# Engineering an antibody Fv against a bacterial WGR domain-containing protein

Target, a WGR domain-containing protein or one domain of it (residues unprefixed): MSHRASFGHLALVYVGKYLSLEVMQSAAGHYIGTRDSEGPVSRESNEYFRSAASAQRALERGGWTQLPNP

Starting Fv (heavy chain H:, light chain L:, each numbered sequentially): VH: EVQLVESGGGLVQPGGSLRLSCAASGFTFRYSNMNWVRQAPGKGLEWVGFIRNKPSGETTEYSTSVKGRFTISRDNSKNTLYLQMNSLRAEDTAVYYCARQRLWFFISFWGQGTLVTVSS VL: DIQMTQSPSSLSASVGDRVTITCRASSSSSYLHWYQQKPGKAPKLLIYDTNQLRSGVPSRFSGSGSGTDYTLTISSLQPEDFATYYCQQKKNNIWTFGQGTKLEIK

The predicted pose of the binder on its target:
């Protein structure tokens, strides 16, 4: 249920893709974003998280803020 | 499946102008940032500039070596990227590559390139 | 503004060798990528974001680094790895390539 209700806003608006939010990793930290079979598509959260676990908790609980534009 | 085909290269004299085209297929062109990258014969890669996708306003950024002389544009109805090169110099001699960018991440696909030779 | 210096500029190695190519950036980056270019061909992406292997790239390729110092490693060199390798960084909407490292197979 939450998976189907949680899609990347920036992926849709700026890339034209309907993709589920997930925890992503980068050298800057973990973030909430989207990916496809070729790799990352969007960064959605303003925040970077220190761990995958903290990012996952934020995603599940809504403890993150939406990056307004790329 | 993704294809980028550059054209319009050739021989031109210093101070001249040339327009390159890049035909794109296999992806939704209007949603991609598009780049030009060049490579002088026997030399390394040099980024020329990019143009943002349609939702981001199609704004452009250029390297300092070409700013003011080169203009990047796109026609989303024709899936075509352009590079207008003015005031050409010998140091602009290079193979020019069209390249697709995953928005704010990395350059994901490259065309075959087209050769521009600036010589008197 | 940002300068990327690769070392070495060229090297020769044998099939099966471990090869390490370094890239030093004049300012620290979180977004360093590695490209391979074979003679007469366009570049292709190998590794993005320092250590993320592009789909379809052989696992003998790996990347590491942080701050200003980054490495590309080929764990067991194959004949098809003869190429020039470039690092690339994006900062402040400017894309900068290293000067390249030419790898020749003995």
């Amino acid at each position: 249920m939450s998976h189907r209700a949680s899609f990347g806003h920036l992926a849709l608006v700026y890339v034209g893709k309907y993709l589920s939010l997930e925890v992503m990793q980068s050298a800057a930290g973990h973030y909430i974003g989207t990916r496809d079979s070729e790799g990352p598509v969007s960064r959605e959260s303003n925040e970077y998280f220190r761990s995958a676990a903290s990012a996952q908790r934020a995603l599940e609980r809504g403890g993150w803020t939406q990056l307004p534009n790329p | 499946e993704v294809q980028l085909v550059e054209s319009g290269g050739g021989l031109v004299q210093p101070g001249g102008s040339l327009r390159l085209s890049c035909a794109a297929s296999g992806f939704t062109f209007r949603y991609s940032n598009m780049n030009w990258v060049r490579q002088a014969p026997g030399k390394g890669l040099e980024w020329v500039g990019f143009i943002r996708n349609k939702p981001s306003g199609e704004t452009t950024e250029y390297s300092t070596s070409v700013k003011g002389r080169f203009t990047i544009s796109r026609d989303n109805s024709k899936n075509t990227l352009y590079l207008q090169m003015n005031s050409l110099r010998a140091e602009d001699t290079a193979v020019y590559y069209c390249a697709r960018q995953r928005l704010w991440f990395f350059i994901s696909f490259w065309g075959q390139g087209t050769l521009v030779t600036v010589s008197s | 503004d940002i300068q990327m210096t690769q070392s070495p500029s060229s090297l020769s190695a044998s099939v099966g060798d471990r090869v390490t190519i370094t890239c030093r950036a004049s300012s620290s980056s979180s977004y360093l990528h590695w490209y391979q270019q074979k003679p007469g061909k366009a570049p292709k992406l190998l590794i993005y974001d320092t250590n993320q292997l592009r789909s379809g790239v052989p696992s003998r390729f790996s990347g590491s680094g942080s701050g200003t110092d980054y490495t590309l490693t080929i764990s067991s060199l194959q004949p098809e790895d003869f190429a020039t390798y470039y690092c690339q960084q994006k900062k402040n909407n400017i894309w900068t390539f290293g000067q390249g490292t030419k790898l020749e197979i003995k």

All structures and binding outcomes here were computed, and none was tested by experiment.

## The CDR-H3 loop and its light-chain neighbours

The first mutant carried H:Arg30→Lys + H:Leu103→Phe + L:Asn92→Asp. Of the old residues, only H:Leu103 had a steady target contact, with Pro70. Predicted affinity rose, and this mutant became the incumbent, the best design so far and the base for further replacements. H:Phe103 lay against Val15, Lys17 and Val41, H:Trp104 gained Tyr14, and H:Arg102 no longer sat near the like charge of Lys17. The larger ring probably covered the valines well, although its effect was not isolated.

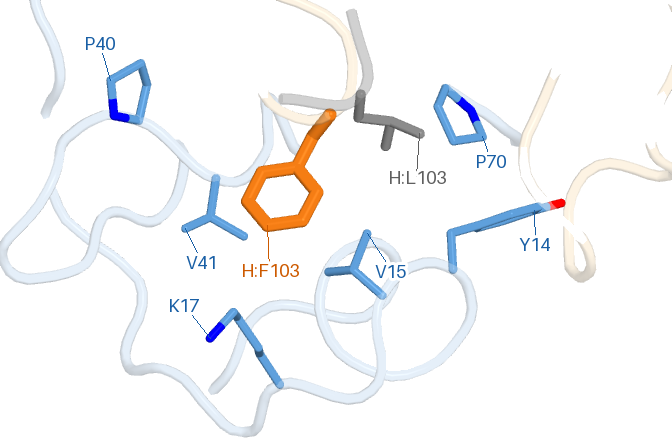
H:Leu103→Phe near target Val15, Lys17, Val41 and Pro70, with the old side chain gray, the new one orange and target residues blue. Only one of the repeated predictions is pictured each time, with dashes for its possible hydrogen bonds; the text counts only contacts that most of the models share.

Next came H:Phe106→Asn + L:Ser30→Ile + L:Tyr31→Phe + L:Asp49→Glu. H:Phe106 had rested on Pro40 and L:Asp49 on Ser26, while L:Ser30 grazed Ala27 and Ala28 and L:Tyr31 hydrogen-bonded to target Tyr48. The mutant ranked far worse than the incumbent. L:Ile30 settled against Ala28, but H:Asn106 left Pro40, L:Glu49 only brushed the target, and L:Phe31 lacked the hydroxyl for the hydrogen bond. These losses apparently outweighed the new packing.

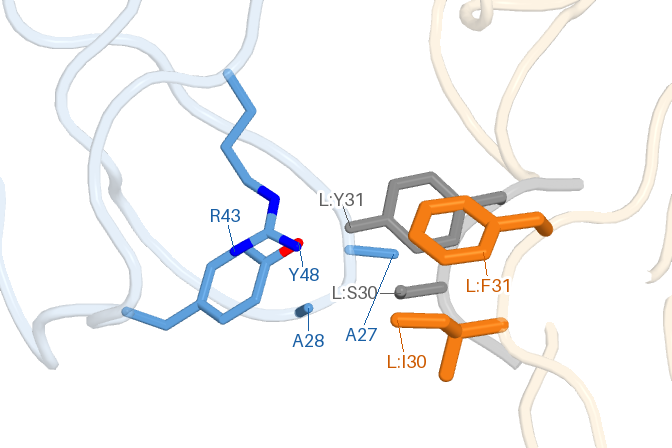
L:Tyr31→Phe + L:Ser30→Ile, with target Ala27, Ala28, Arg43 and Tyr48.

H:Phe105→Asp + L:Tyr31→Phe + L:Asp49→Ser altered a ring lying across Pro40, Val41 and Ser42, along with the partners of target Tyr48 and Ser26. Predicted affinity fell sharply. L:Phe31 packed against Ser26 and Tyr48, but L:Ser49 made only glancing contact and H:Asp105 found no steady partner. A carboxylate is costly to strip of water, so it was probably a poor cover for proline and valine.

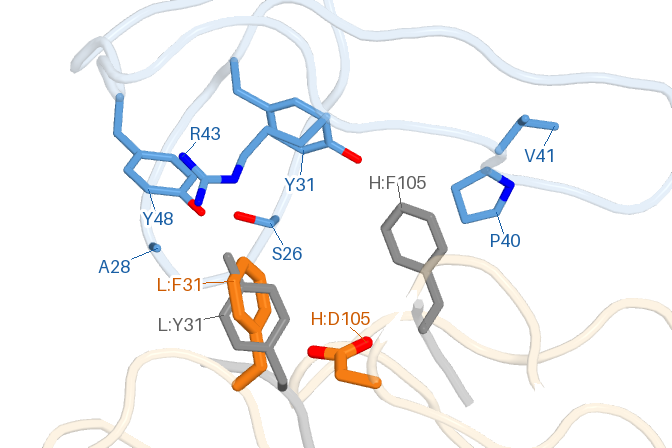
L:Tyr31→Phe + H:Phe105→Asp, with target Ser26, Pro40, Val41 and Tyr48.

In H:Pro55→Glu + H:Phe103→Trp + L:Tyr31→Ala, the proline had touched Tyr14, the phenylalanine Val15, Lys17 and Val41, and the tyrosine target Tyr48. This mutant was expected to be a much weaker binder. H:Glu55 kept Tyr14, H:Trp103 kept the valines but lost Lys17, and L:Ala31 merely grazed Ala27. The missing hydrogen bond, the bulkier ring or the new charge could each have contributed.

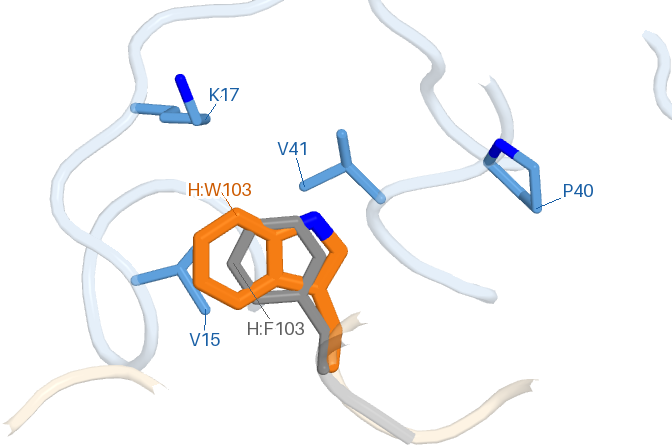
H:Phe103→Trp, with target Val15, Lys17, Pro40 and Val41.

## CDR-H2 and target Tyr14

The next mutant combined H:Asn53→Ser + H:Ser56→Asn + L:Asp49→Ser. H:Asn53 had hydrogen-bonded to the Tyr14 backbone, H:Ser56 had brushed that residue, and L:Asp49 had leaned on Ser26. Predicted affinity decreased. H:Asn56 packed against Tyr14, but both new serines made only marginal contact, and H:Phe103 lost Lys17. H:Ser53 was probably too short to reach the backbone as asparagine had.

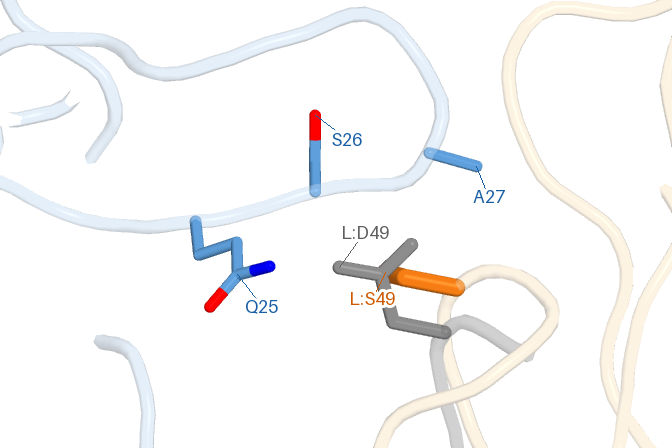
L:Asp49→Ser, with target Gln25, Ser26 and Ala27.

H:Asn53→Met + H:Pro55→Val + H:Arg102→Lys changed two partners of Tyr14 and an arginine that formed salt bridges with Asp36 and Glu38 and hydrogen bonds to the Gly39 and Pro40 backbone. The mutant ranked far worse. H:Val55 touched Tyr14 and Pro70, but H:Met53 lost its hold, and H:Lys102 kept only the Asp36 bridge and Pro40 bond among those polar links. Lysine's single amino group probably could not serve as many partners as arginine's broad guanidinium.

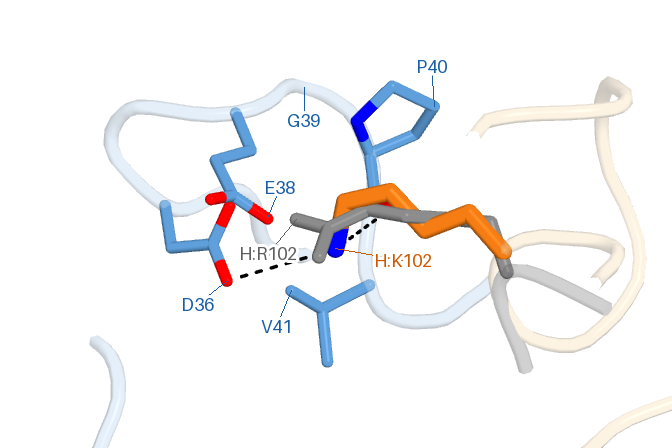
H:Arg102→Lys, with target Asp36, Glu38, Gly39 and Pro40.

H:Pro55→Thr + H:Phe105→Ser + L:Tyr31→Leu + L:Thr50→His followed. The old residues had met, respectively, target Tyr14, the Pro40–Ser42 stretch, Tyr48 and, faintly, Ala27. Predicted affinity fell steeply. The complex could not be modelled reliably, so the new contacts were unknown. Removing two aromatic contact residues together was a plausible cause.

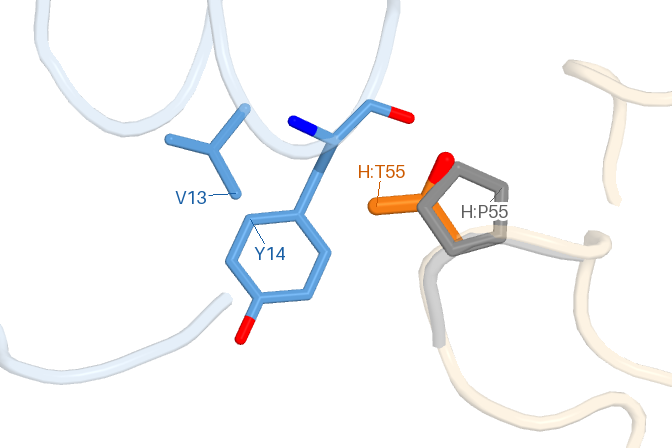
H:Pro55→Thr laid onto the incumbent's pose, with target Val13 and Tyr14.

## CDR-H3 and the surface around target Pro40

In H:Ser32→Thr + H:Trp104→Phe + L:Ser29→Val + L:Arg54→Gln, only the tryptophan had held steady contacts, with Tyr14, Val15 and Pro70. Predicted affinity increased, and the mutant became the incumbent. The pose shifted, placing H:Phe104 against target Ser26, Tyr31 and Pro40. H:Phe103 traded Val15 and Lys17 for Pro40 and Ser42, while H:Phe105 left Pro40 and H:Arg102 again approached Lys17. The smaller ring may have let two adjacent phenylalanines seat around Pro40, though the other replacements could have helped indirectly.

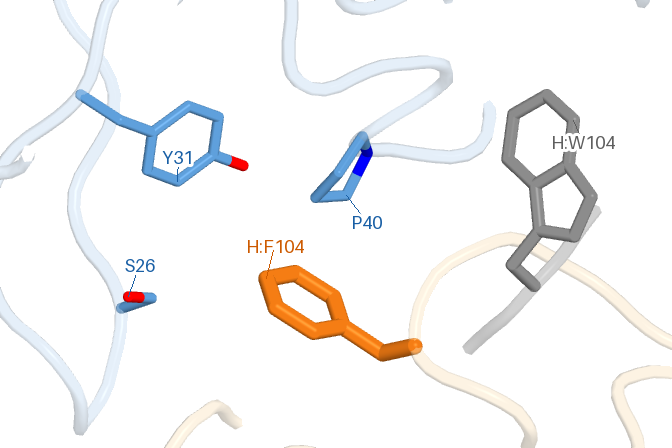
H:Trp104→Phe, with the old binder laid onto the new pose beside target Ser26, Tyr31 and Pro40.

H:Thr32→Ser + H:Phe106→Asp + L:Thr50→Ala + L:Gln54→Lys was built on this design. L:Thr50 had grazed Ala27, and the others, by now including H:Phe106, had no steady target contact. The mutant ranked much worse. None of the new residues engaged the target, yet the pose moved: H:Phe103 left Pro40 for Val15 and Lys17, and H:Tyr31 lost Tyr14. Contacts at the replaced positions did not explain this, so the effect may have come through loop shape or charge.

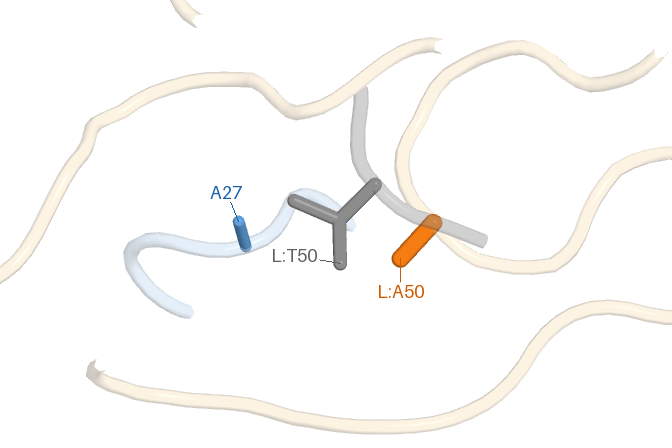
L:Thr50→Ala, with target Ala27.

Next was H:Tyr31→Glu + H:Phe103→Leu + L:Tyr48→Phe + L:Asp49→Glu. H:Tyr31 had covered Tyr14–Gly16, H:Phe103 had spanned Pro40–Arg43, L:Tyr48 had touched Pro40, and L:Asp49 had met Ser26 and bonded to the Ala27 backbone. The result was expected to be a far weaker binder. No dependable pose emerged, perhaps because several contact patches were disturbed at once.

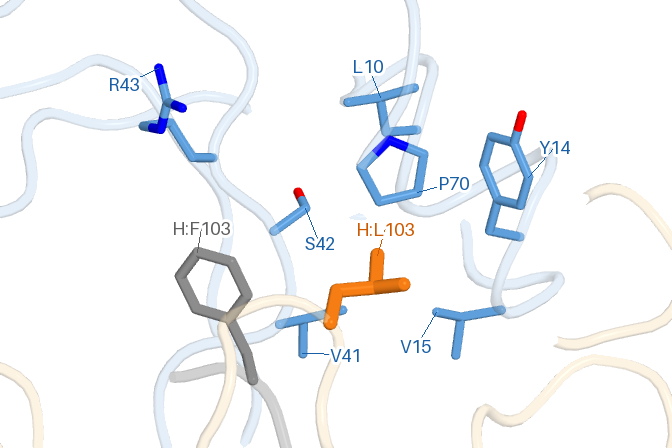
H:Phe103→Leu, with target Tyr14, Val15, Val41, Ser42 and Arg43.

H:Arg100→Lys + H:Arg102→Lys + H:Phe103→Leu + L:Thr50→Arg replaced the arginines bridging to Glu38 and Asp36, respectively, the ring on Pro40–Arg43 and a faint contact with Ala27. Predicted affinity decreased greatly. In a shifted pose, H:Lys100 lost its salt bridge, and H:Lys102 kept Asp36 but no backbone bonds. H:Leu103 reached only Val15 and Val41, and L:Arg50 skimmed Gln25. As before, positive charge alone seemed an incomplete substitute for arginine.

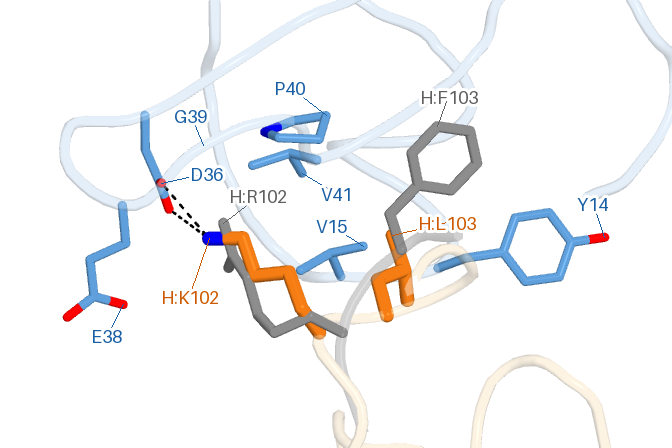
H:Arg102→Lys + H:Phe103→Leu, with target Val15, Asp36, Glu38, Pro40 and Val41.

H:Tyr31→Arg + H:Phe103→Met + H:Phe104→Tyr changed three rings: one on Tyr14–Gly16, one on Pro40–Arg43, and one on target Ser26, Tyr31 and Pro40. It ranked far worse than the incumbent. The binder shifted, leaving H:Arg31 on Val15, H:Met103 on Val15 and Val41, and H:Tyr104 on Pro70, while the H:Arg100 salt bridge broke. A flexible methionine and an added hydroxyl may both have suited the Pro40 surface less well than plain phenyl rings.

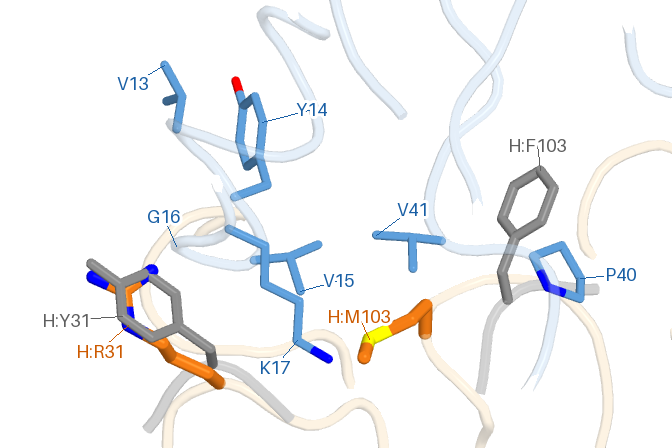
H:Phe103→Met + H:Tyr31→Arg, with target Tyr14, Val15, Gly16, Pro40 and Val41.

H:Asn53→Phe + H:Pro55→Met + H:Phe104→Glu + L:Asp49→Leu involved two partners of Tyr14, the ring beside target Tyr31, and the aspartate bonded to Ala27. Predicted affinity fell a long way. The binder could not be placed with confidence. Nonpolar side chains had displaced two hydrogen-bonding ones and a charge had displaced a packed ring, which probably mismatched all three sites.

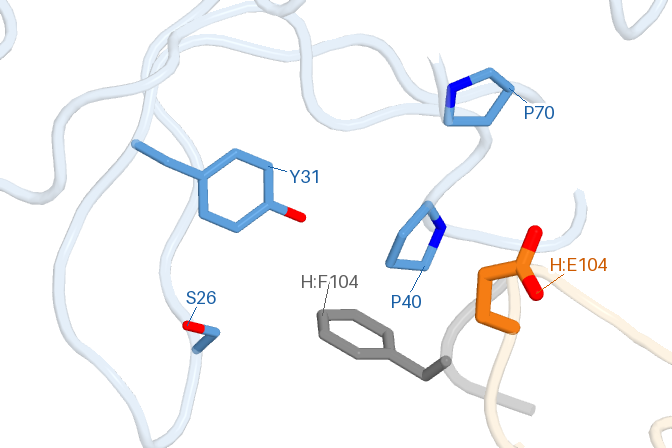
H:Phe104→Glu laid onto the incumbent's pose, with target Ser26, Tyr31, Pro40 and Pro70.

In H:Pro55→Trp + H:Phe103→Asp + L:Gln52→Leu, the proline had rested on Tyr14, the phenylalanine on Pro40–Arg43, and the glutamine lightly on Gln25 and Ser26. A much weaker binder was expected here too. The pose was too uncertain to assign contacts, but aspartate probably could not replace the ring's packing over Pro40 and Val41.

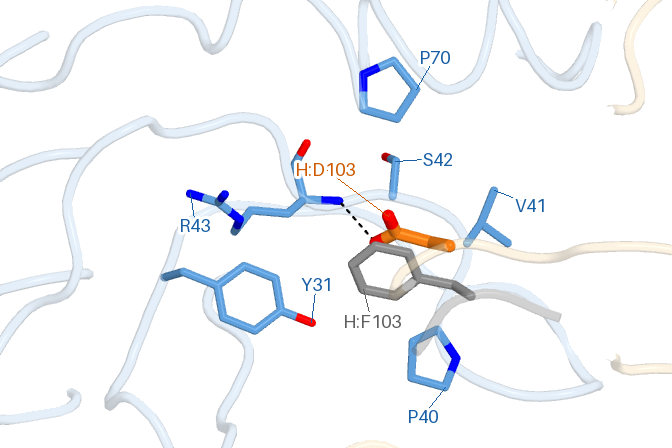
H:Phe103→Asp, with target Tyr31, Pro40, Val41, Ser42 and Arg43.

## The margins of CDR-H1 and CDR-H3

H:Asn33→Ser + H:Phe106→Thr + H:Ser108→Thr changed three residues with no steady target contact. The mutant ranked better and became the incumbent. The new residues also lacked steady partners, so their contacts did not explain the gain, and better support for the binding loops was only a possibility. Asparagine and aspartate at H:106 had appeared in much worse mutants, but alongside different replacements.

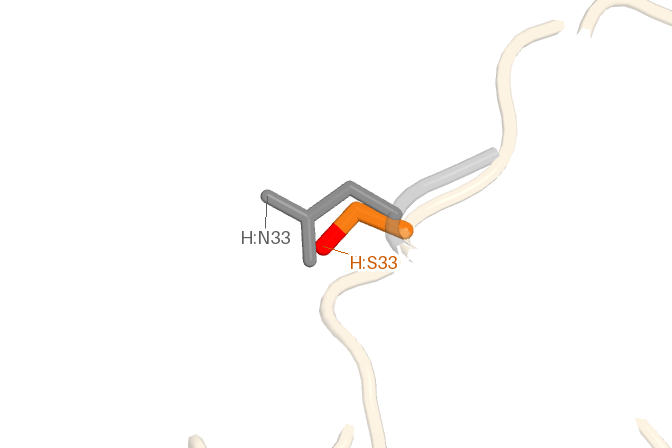
H:Asn33→Ser, with no target residue near enough to be drawn.

## The interface as a whole

This last incumbent was the best design overall and ranked far better than the start. It carried H:Arg30→Lys + H:Ser32→Thr + H:Asn33→Ser + H:Leu103→Phe + H:Trp104→Phe + H:Phe106→Thr + H:Ser108→Thr + L:Ser29→Val + L:Arg54→Gln + L:Asn92→Asp.

Final Fv: VH: EVQLVESGGGLVQPGGSLRLSCAASGFTFKYTSMNWVRQAPGKGLEWVGFIRNKPSGETTEYSTSVKGRFTISRDNSKNTLYLQMNSLRAEDTAVYYCARQRFFFTITFWGQGTLVTVSS VL: DIQMTQSPSSLSASVGDRVTITCRASSSVSYLHWYQQKPGKAPKLLIYDTNQLQSGVPSRFSGSGSGTDYTLTISSLQPEDFATYYCQQKKDNIWTFGQGTKLEIK

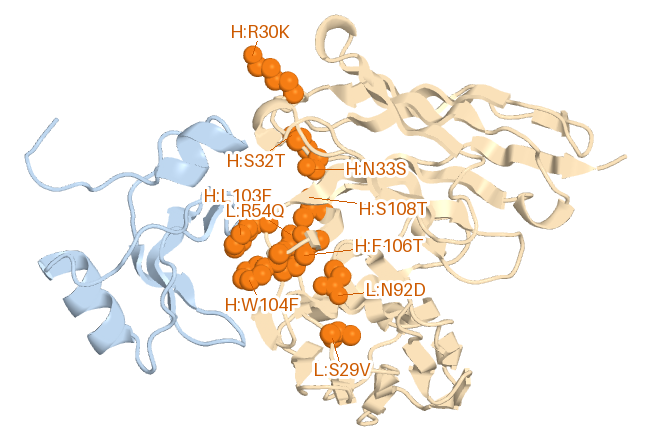
The final complex, with the target pale blue, the binder pale orange and side chains that differ from the start as orange spheres.

The predictions favored phenylalanine at both H:103 and H:104, the first spanning Pro40–Arg43, the second meeting Ser26 and Pro40, and both touching target Tyr31. Beside them, they favored arginines at H:100 and H:102 for the acidic Asp36–Glu38 loop, with H:102 also bonding to the Gly39 and Pro40 backbone. The Tyr14 region was held by an aromatic ring at H:31, a hydrogen-bonding asparagine at H:53 and a compact proline at H:55. In the light chain, L:Tyr48 lay on Pro40, while polar L:Asp49 and L:Gln52 bonded to the backbone of Ala27 and Gln25, respectively.

The predictions disfavored mutants with acidic residues at H:103–105, lysine in place of the contact arginines, or replacements of H:Tyr31, H:Asn53, H:Pro55, L:Tyr31 or L:Asp49. Since every mutant carried several replacements, each preference remained an inference. Overall, the favored binder set plain aromatic rings around Pro40 and kept the surrounding salt bridges and backbone hydrogen bonds intact.